The target is the cyclic di-GMP receptor atypical PilZ domain-containing protein from Rhodanobacteraceae.

Target sequence: MTASSWEEFDQRLSSEEHLHADSEPLAWPPSPELLQRLAERNANTLATLAALEERRADLGDDDNPLMQEMLRMDAKLTALVEIVNQLLAPAAALPPRRTLRFNAMGAVLPVALLPAGEGLLLRLRFDACRSLPLELAGRMVRTIDESRGFVEFAVQGDATSDAIERLVFRHHRRKVAEARQQLG

Starting binder, a 72-residue minibinder: MIEEFLELFRERLEPIIKQFLKSLKSQGVSPEKLEKAKELLEREAEEIIEEAKERLEEWERRRRRRRRRRRR

Co-folded model of the target and the binder:
Amino acid sequence: MTASSWEEFDQRLSSEEHLHADSEPLAWPPSPELLQRLAERNANTLATLAALEERRADLGDDDNPLMQEMLRMDAKLTALVEIVNQLLAPAAALPPRRTLRFNAMGAVLPVALLPAGEGLLLRLRFDACRSLPLELAGRMVRTIDESRGFVEFAVQGDATSDAIERLVFRHHRRKVAEARQQLG
Amino acid sequence: MIEEFLELFRERLEPIIKQFLKSLKSQGVSPEKLEKAKELLEREAEEIIEEAKERLEEWERRRRRRRRRRRR
Repeated sequence: MTASSWEEFDQRLSSEEHLHADSEPLAWPPSPELLQRLAERNANTLATLAALEERRADLGDDDNPLMQEMLRMDAKLTALVEIVNQLLAPAAALPPRRTLRFNAMGAVLPVALLPAGEGLLLRLRFDACRSLPLELAGRMVRTIDESRGFVEFAVQGDATSDAIERLVFRHHRRKVAEARQQLG
Repeated sequence: MIEEFLELFRERLEPIIKQFLKSLKSQGVSPEKLEKAKELLEREAEEIIEEAKERLEEWERRRRRRRRRRRR
């Protein structure tokens, strides 16, 4: 039997997220023009998320005043980005946080996000920059259990898929590091 | 040395701000909101750099005083 999209999704690293997310119905298949616009916006969103999340270098020398100032300036940049995010996507306007799991192939979504029809536009807002959603067109493929379903994302091109895989890996590493610190 | 460090930081900061503004534009943020975000980002980023400059110059002045005292 040919491997299903669910099997391919399940074989790859995925990230379980607790983030502001919503969805809306999307006619299937989406137009090529919509997919191109989504790809452009997603490339920019993913680049911004990477820049904000990856800028934390390994800065272990507390006696180095240049490294201390790098950390201070980095924290101020983070605060500045947050101020802009609050202006553009204030907390009262954000969708509820949802638990979901995703990678470049698709997402396991709670029933509240699943489409009534065949397709959806999923919007994921990461804490690093809540004003910039990752917007993914997907098709309902299967029910997982009473509370969850799997959607397969429309083809996004290699560059976008690679950027999503990097995001997933980065968040996995962060969660492992946070778990070690919590146990420590 | 301080000026070189601050220039390296500007070279890191400017692409991040530019990418963020580019992302906001592609999301369809209104021109008025985009210009407000741009002005805030640029103004506050320069204040961040100026504050860092002042702190590093103070550190350098204290380092020079310690060297002079030890050399006596």

Every structure and every change in binding described here is computed; none has been measured.

Is the predicted effect of E44W on affinity positive, negative, or null, compared with the starting design, which serves as the first working design?

Result: Null. The mutant is predicted to bind about as well as the working design, which stays as it is. E44 sits on the binder's second helix, where it lies against L80 of the target. W44 keeps that contact and reaches I83 as well. Elsewhere, the binder's R12 gains a salt bridge with D74, its E51 gains one with R72, and its A52 comes into contact with E69. A large aromatic side chain suits nonpolar neighbours such as L80 and I83, yet the prediction shows no benefit, and the contacts don't explain why.

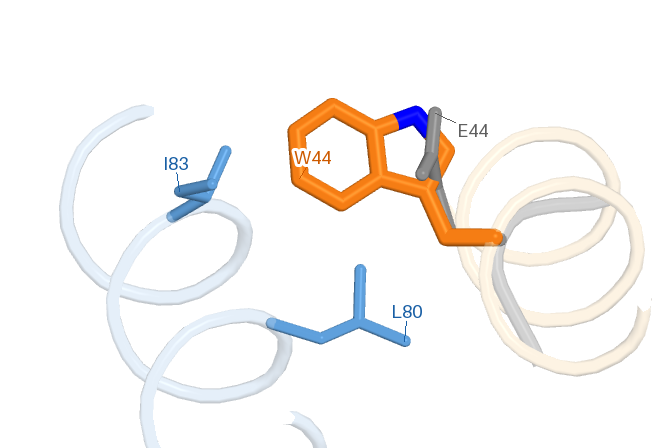
Close-up of E44W, with the old side chain in gray, the new one in orange, and target residues L80 and I83 in blue. Only one of the repeated predictions is pictured each time, with dashes for its possible hydrogen bonds; some don't hold up in repeat predictions, and the text doesn't count them.

Does S26F/E51R render the binder less effective, by prediction, at binding the target?

Result: No; it is predicted to be equally effective, and neither mutation is carried forward. S26, on the binder's first helix, has only marginal contact with the target's R41 and N44, while F26 lies against E40 and N44. E51, on the second helix, forms a salt bridge with K76 of the target. R51 puts a positive charge near that lysine instead, so an attraction gives way to a likely repulsion. A gain at position 26 may be offsetting a loss at position 51, but the two changes come together and can't be told apart. The binder's A52 also picks up a contact with E69.

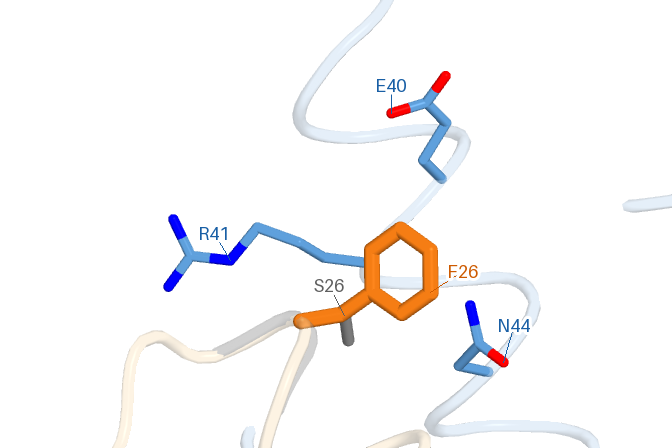
Close-up of S26F, with target residues E40, R41 and N44.

What's the predicted verdict on L56Y?

Result: Neutral. Binding is expected to be unchanged, and the working design keeps its leucine. L56 is on the second helix and touches L66 and E69 of the target; Y56 holds no lasting contact with the target at all. Neighbours on the binder shift in both directions. F5 gains E69 but loses M70, L13 gains M73, A52 loses M73, and R12 loses its hydrogen bond to the backbone of R55. One reading is that L56 contributes little to the predicted binding, or that these shifts make up for its loss.

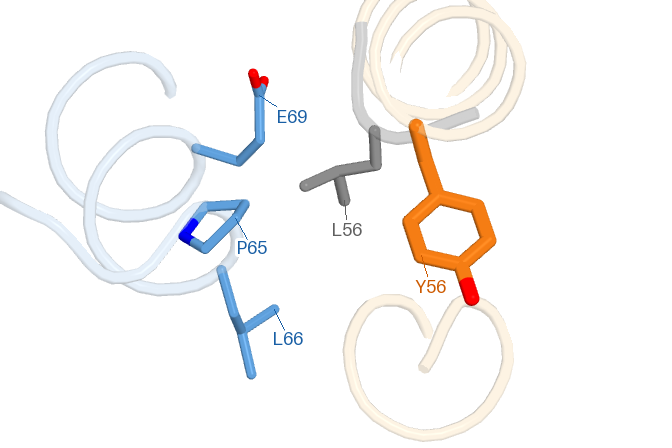
Close-up of L56Y, with target residues P65, L66 and E69.

Would I16R be considered an affinity-maturing change, going by the prediction?

Result: No, it is predicted to erode affinity, so I16 stays. This isoleucine is on the first helix and rests against A51, L52 and R55 of the target. The model can't place R16 reliably, so its new contacts are unknown. A likely reason for the loss is that arginine brings a positive charge to a spot lined by nonpolar A51 and L52 and by R55, which is itself positive.

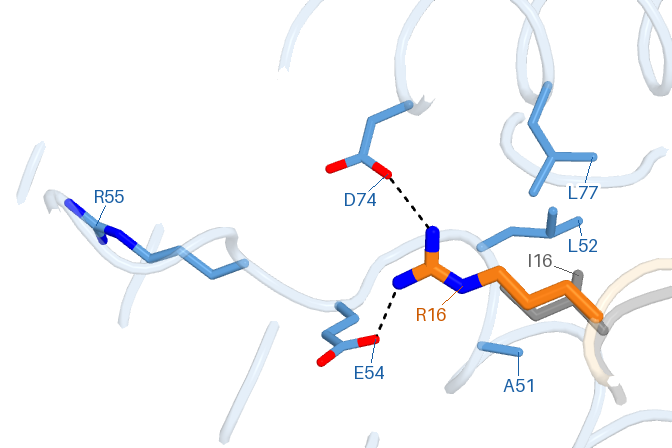
Close-up of I16R, with target residues A51, L52, E54, R55, D74 and L77.

Which better describes the Q27Y/A52Y mutant: a stronger predicted binder than the working design, or a weaker one?

Result: A weaker one, by a large margin, and both mutations are dropped. Q27, near the end of the first helix, lies against P133 of the target. A52, on the second helix, touches M73. Neither new tyrosine is placed with any confidence, so the contacts can't say what goes wrong. Tyrosine is much larger than alanine, so crowding at position 52 is possible, but the pair doesn't show which mutation does the harm.

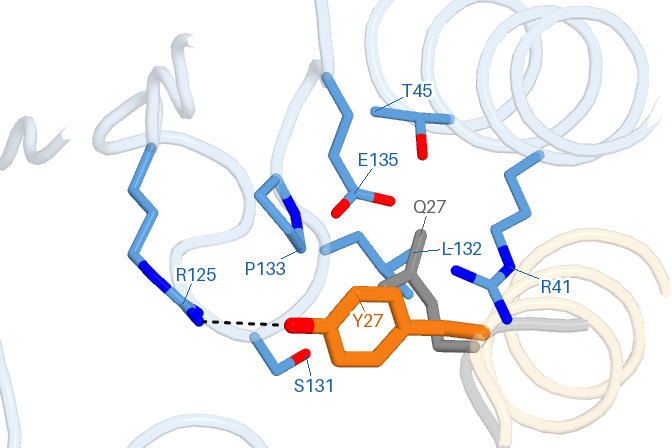
Close-up of Q27Y, with target residues R41, T45, R125, S131, L132, P133 and E135.

Is the predicted effect of F20Y/L40N on affinity positive, negative, or null?

Result: Null. The working design is unchanged. F20, on the first helix, touches T48, V81, V84, C129 and L132 of the target. Y20 keeps all five contacts and adds a hydrogen bond to S131, as its hydroxyl allows. L40, on the second helix, has slight contact with L80, I83, V84 and L87, and N40 keeps only a trace of it, at L80. Elsewhere on the binder, F9 gains E69, F5 loses M73 and I16 loses A51. The tyrosine appears to be tolerated here, though the paired mutation could be masking an effect of its own.

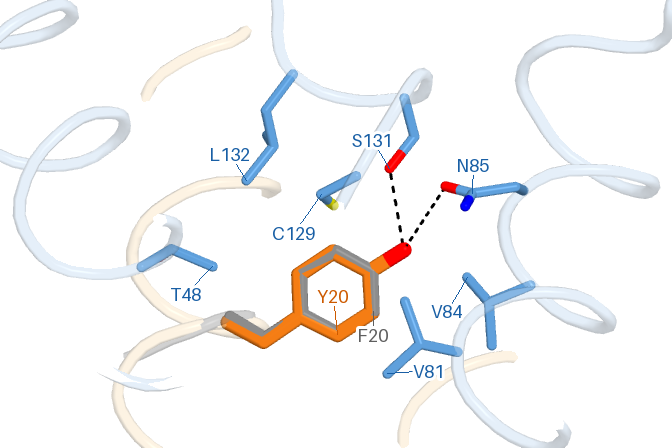
Close-up of F20Y, with target residues T48, V81, V84, N85, C129, S131 and L132.

Does Q27A/L40I render the binder less effective, by prediction, at binding the target?

Result: No, far more effective. Both mutations are carried forward, and this mutant becomes the working design. A27 gives up the glutamine's contact with P133 and only grazes R41 and L132. I40, like the leucine before it, is peripheral, staying near L80, V84 and L87. Elsewhere on the binder, R12 gains a salt bridge with D74 and a contact with M70, and F9 gains E69. Against that, F5 loses M73, I16 loses A51, and Q19 loses its hydrogen bond to the backbone of N44. These contacts don't account for so large a predicted gain, and nothing here separates the two mutations.

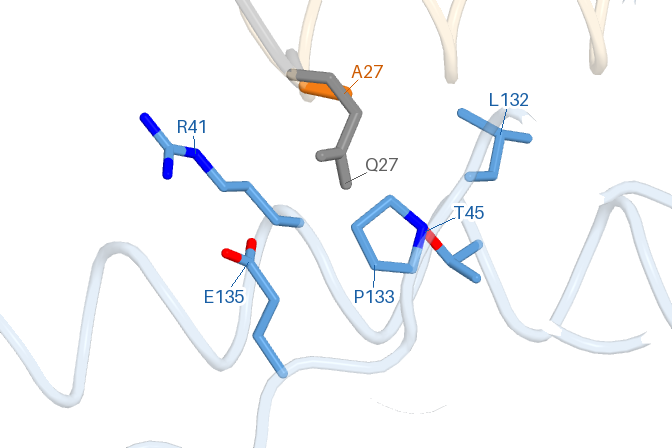
Close-up of Q27A, with target residues R41, T45, L132, P133 and E135.

What's the predicted verdict on R12E?

Result: Neutral. Binding is expected to hold steady, and R12 is retained. In the working design, this first-helix arginine touches M70 and M73 of the target and forms a salt bridge with D74. Glutamate carries the same charge as D74, so it can't replace that bridge, and E12 only grazes R55. Other binder residues rearrange: F5 and L6 gain M73 and I40 gains V84, while F9 loses E69, L13 loses M73 and I16 loses L77. The salt bridge seems to add little to the predicted affinity, or else the new contacts compensate.

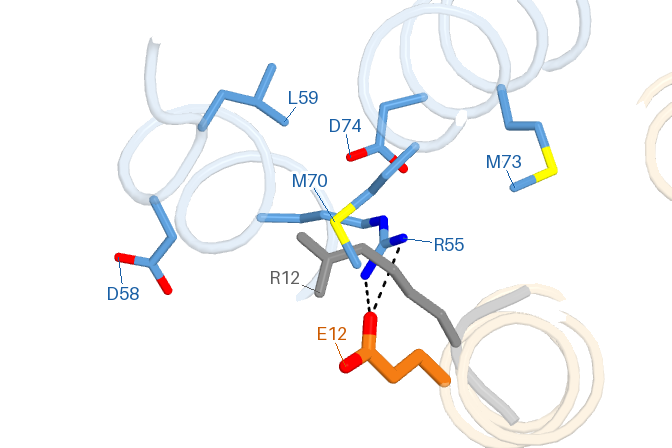
Close-up of R12E, with target residues R55, D58, L59, M70, M73 and D74.

Would F5Y/A52F be considered an affinity-maturing change, going by the prediction?

Result: No, affinity is predicted to stay flat, and neither mutation is kept. F5, near the start of the first helix, touches L66 of the target, and Y5 touches both L66 and M70. A52, on the second helix, just reaches E69, whereas F52 lies against E69, M70 and M73. The binder's E51 also gains M73 and its W59 gains L66. In exchange, F9 loses E69, R12 loses M70 and L13 loses M73. The larger side chain at position 52 may simply be taking over contacts that the first helix was already making.

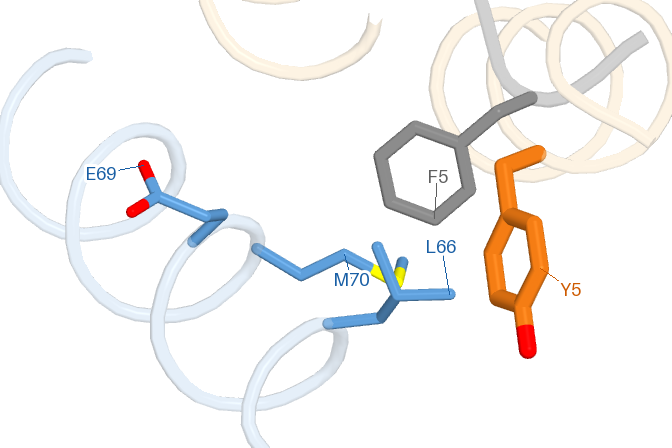
Close-up of F5Y, with target residues L66, E69 and M70.

Which better describes the F20S/I40Y mutant: a stronger predicted binder than the working design, or a weaker one?

Result: A weaker one, and by a wide margin, so F20 and I40 both stay. F20 still touches T48, V81, V84, C129 and L132 of the target, while I40 remains at the edge of L80, V84 and L87. Neither S20 nor Y40 can be placed reliably. Serine is small and polar, so it probably can't fill the space that phenylalanine occupies among these largely nonpolar residues. Y40 may add to the damage, and the pair doesn't show how much.

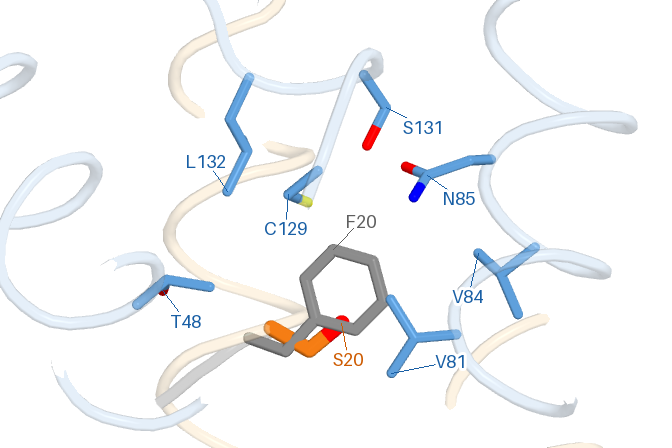
Close-up of F20S laid onto the earlier design's pose, with target residues T48, V81, V84, N85, C129, S131 and L132.

Is the predicted effect of F20Y/I40N on affinity positive, negative, or null?

Result: Negative, and strongly so. The working design stands. Y20 keeps every contact F20 makes with the target and adds hydrogen bonds to N85 and S131. N40 retains only a faint touch on L87. Elsewhere on the binder, A37 gains V84, and Q19 loses its backbone hydrogen bond to T48. The same two residues, Y20 and N40, are predicted to be neutral in the starting design, so their cost appears only against the improved one. Losing the nonpolar side chain at position 40 may matter, but the contacts don't settle it.

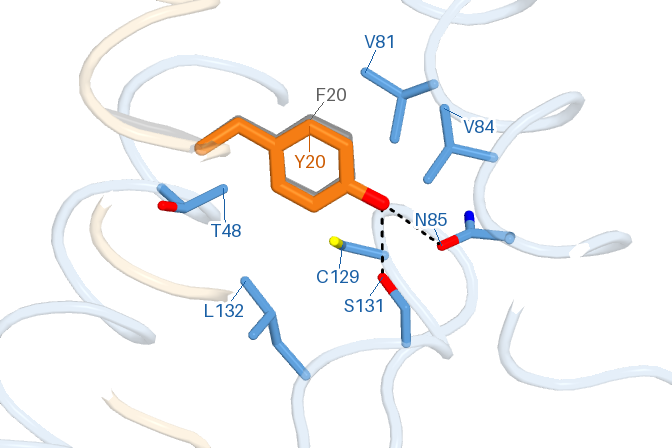
Close-up of F20Y in the F20Y/I40N mutant, with target residues T48, V81, V84, N85, C129, S131 and L132.

Does F20L/S26H render the binder less effective, by prediction, at binding the target?

Result: Yes, far less effective, and neither mutation is adopted. L20 keeps only T48 of the five target residues that F20 touches, losing V81, V84, C129 and L132. In the working design, S26 touches N44, hydrogen-bonds to it, and makes a backbone hydrogen bond to R41. H26 keeps the contact with N44 but neither hydrogen bond. Both positions lose contacts, so the pair alone can't divide the blame.

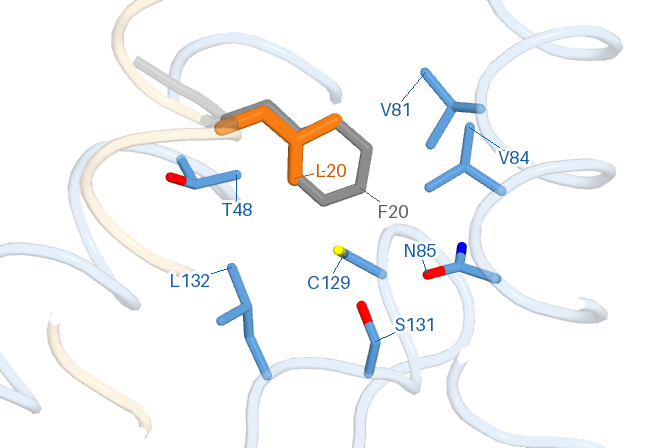
Close-up of F20L in the F20L/S26H mutant, with target residues T48, V81, V84, N85, C129, S131 and L132.

What's the predicted verdict on F20L, made on its own?

Result: Unfavourable, with weaker binding expected, so F20 remains. As before, L20 touches only T48 of the target and loses V81, V84, C129 and L132. Leucine is nonpolar too, but it is smaller and has no aromatic ring, which suggests that size or aromaticity matters here as well as greasiness. The predicted loss is plain but smaller than that of F20L/S26H, which hints that H26 does harm of its own.

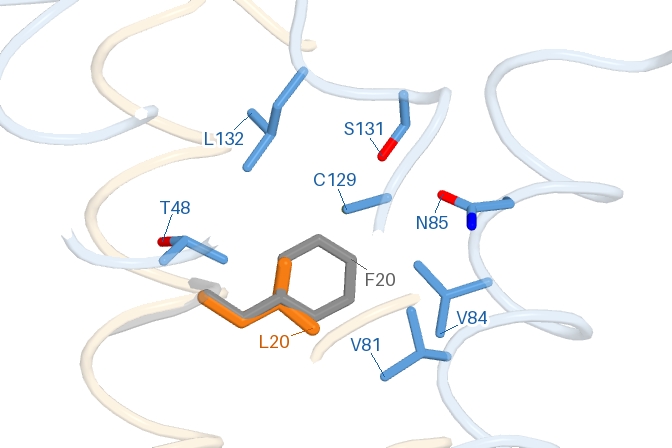
Close-up of F20L as a single mutation, with target residues T48, V81, V84, N85, C129, S131 and L132.

Would S26V be considered an affinity-maturing change, going by the prediction?

Result: Yes, it is predicted to mature affinity. V26 is carried forward into a new working design. The serine's hydrogen bond to N44 of the target is lost, along with its contact there. The valine lies against E40 and R41 instead, and the backbone hydrogen bond to R41 survives. As this is a single mutation, the predicted gain belongs to it. A likely reason is that valine's larger, nonpolar side chain gives more contact than serine's and repays the lost hydrogen bond.

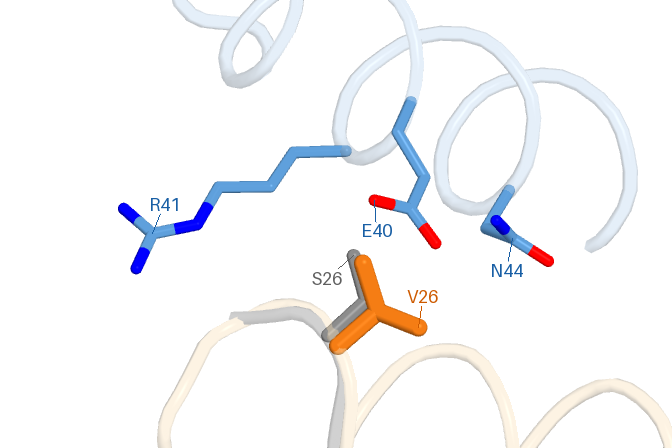
Close-up of S26V, with target residues E40, R41 and N44.

Which better describes the W59Y mutant: a stronger predicted binder than the working design, or a weaker one?

Result: Neither; it is expected to bind equivalently, and W59 is kept. This residue is on the second helix, where it rests against P65 of the target. Y59 makes the same contact. Both side chains are aromatic, and either one seems to serve against a proline.

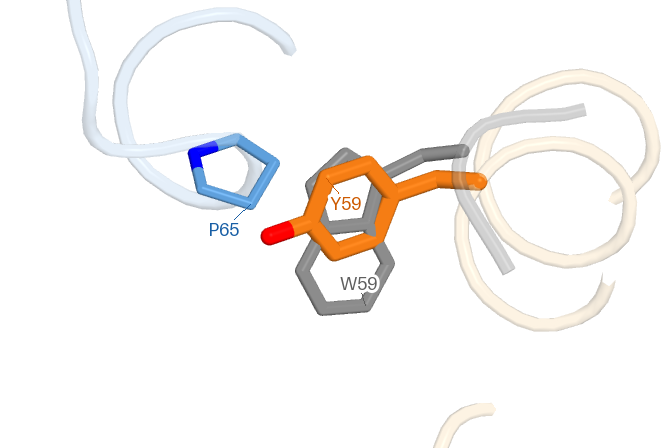
Close-up of W59Y, with target residue P65.

Is the predicted effect of F9Q/S23A on affinity positive, negative, or null?

Result: Positive. Both mutations are carried forward, giving a new working design. Both positions are on the first helix. F9 touches L66, E69, M70 and M73 of the target, and Q9 keeps only M73. S23 hydrogen-bonds to T48 and to the backbone of N44 while touching N44 and L132; A23 keeps the two contacts without the hydrogen bonds. The binder's Q19 gains a hydrogen bond to the backbone of N44, and I49 gains M73, while R12 loses M73 and L13 loses L77. Fewer contacts at both mutated positions sit oddly with a predicted gain. Perhaps alanine avoids the cost of burying a polar group beside L132, but neither mutation can be credited separately.

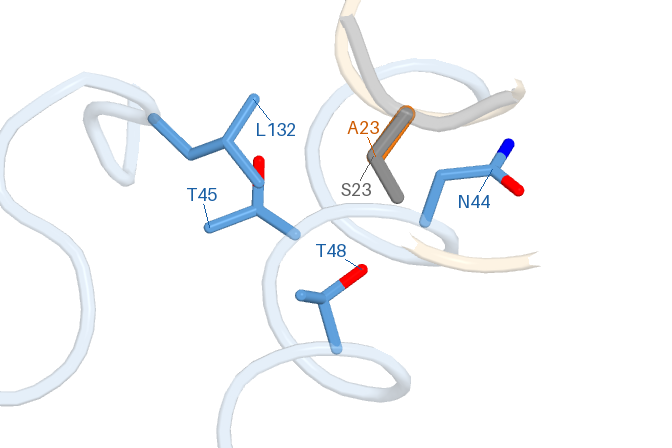
Close-up of S23A, with target residues N44, T45, T48 and L132.

Does L24P render the binder less effective, by prediction, at binding the target?

Result: Yes, far less effective, and the working design keeps L24. This first-helix leucine lies against L88 and L132 of the target, and P24 holds neither contact. The binder's Q19 loses its hydrogen bonds to N44, both to the side chain and to the backbone, and K22 loses its contact with N44. New contacts from F20 to L52, and from V29 and A37 to L88, don't make up for this. Proline disrupts helices, so the likely damage extends beyond the loss of one nonpolar side chain.

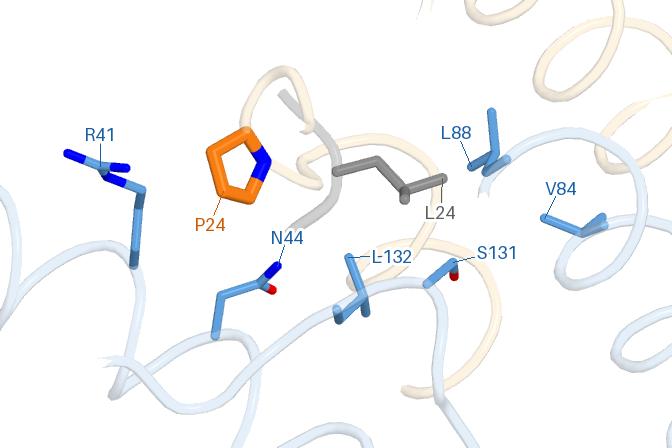
Close-up of L24P, with target residues R41, N44, V84, L88, S131 and L132.

The best design overall is therefore the F9Q/S23A mutant, which also carries Q27A, L40I and S26V, and it is predicted to bind far more strongly than the starting design.

Final binder: MIEEFLELQRERLEPIIKQFLKALKVAGVSPEKLEKAKEILEREAEEIIEEAKERLEEWERRRRRRRRRRRR

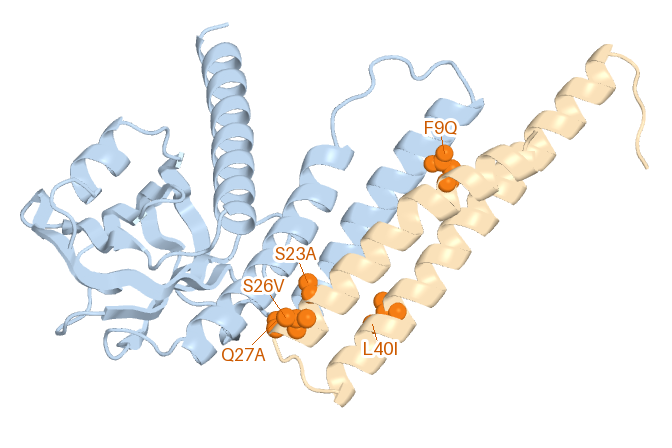
The whole final complex, with the target in pale blue, the binder in pale orange, and the side chains that differ from the start as orange spheres.

What does this target want from a binder? Above all, the predictions favor a first helix with nonpolar side chains at a few key positions. Position 20 is the clearest. Phenylalanine sits among T48, V81, V84, C129 and L132, and leucine alone is predicted to weaken binding. Serine fares far worse, though alongside I40Y. Tyrosine keeps the contacts, but its predicted outcome depends on the surrounding design and on its partner mutation, so phenylalanine is the safer choice.

Position 16 favors a nonpolar residue against A51 and L77, and arginine is best avoided there. Position 24 favors leucine against L88 and L132. Proline is the only alternative tried, so the prediction warns mainly against breaking the helix. At position 26, valine beside E40 and R41 is predicted to improve on serine, while histidine looks unfavorable.

Other gains are harder to assign. Alanine at 27 with isoleucine at 40, and glutamine at 9 with alanine at 23, are favored as pairs only. Tyrosine at 27 is best avoided, though its large predicted loss is shared with A52Y.

The second helix looks more forgiving. Single mutations at 44, 56 and 59 are all predicted to be neutral, as is R12E on the first helix, despite the lost salt bridge with D74. More contact doesn't guarantee stronger predicted binding here. The predictions favor keeping the nonpolar core of the first helix intact, and making small nonpolar changes around it.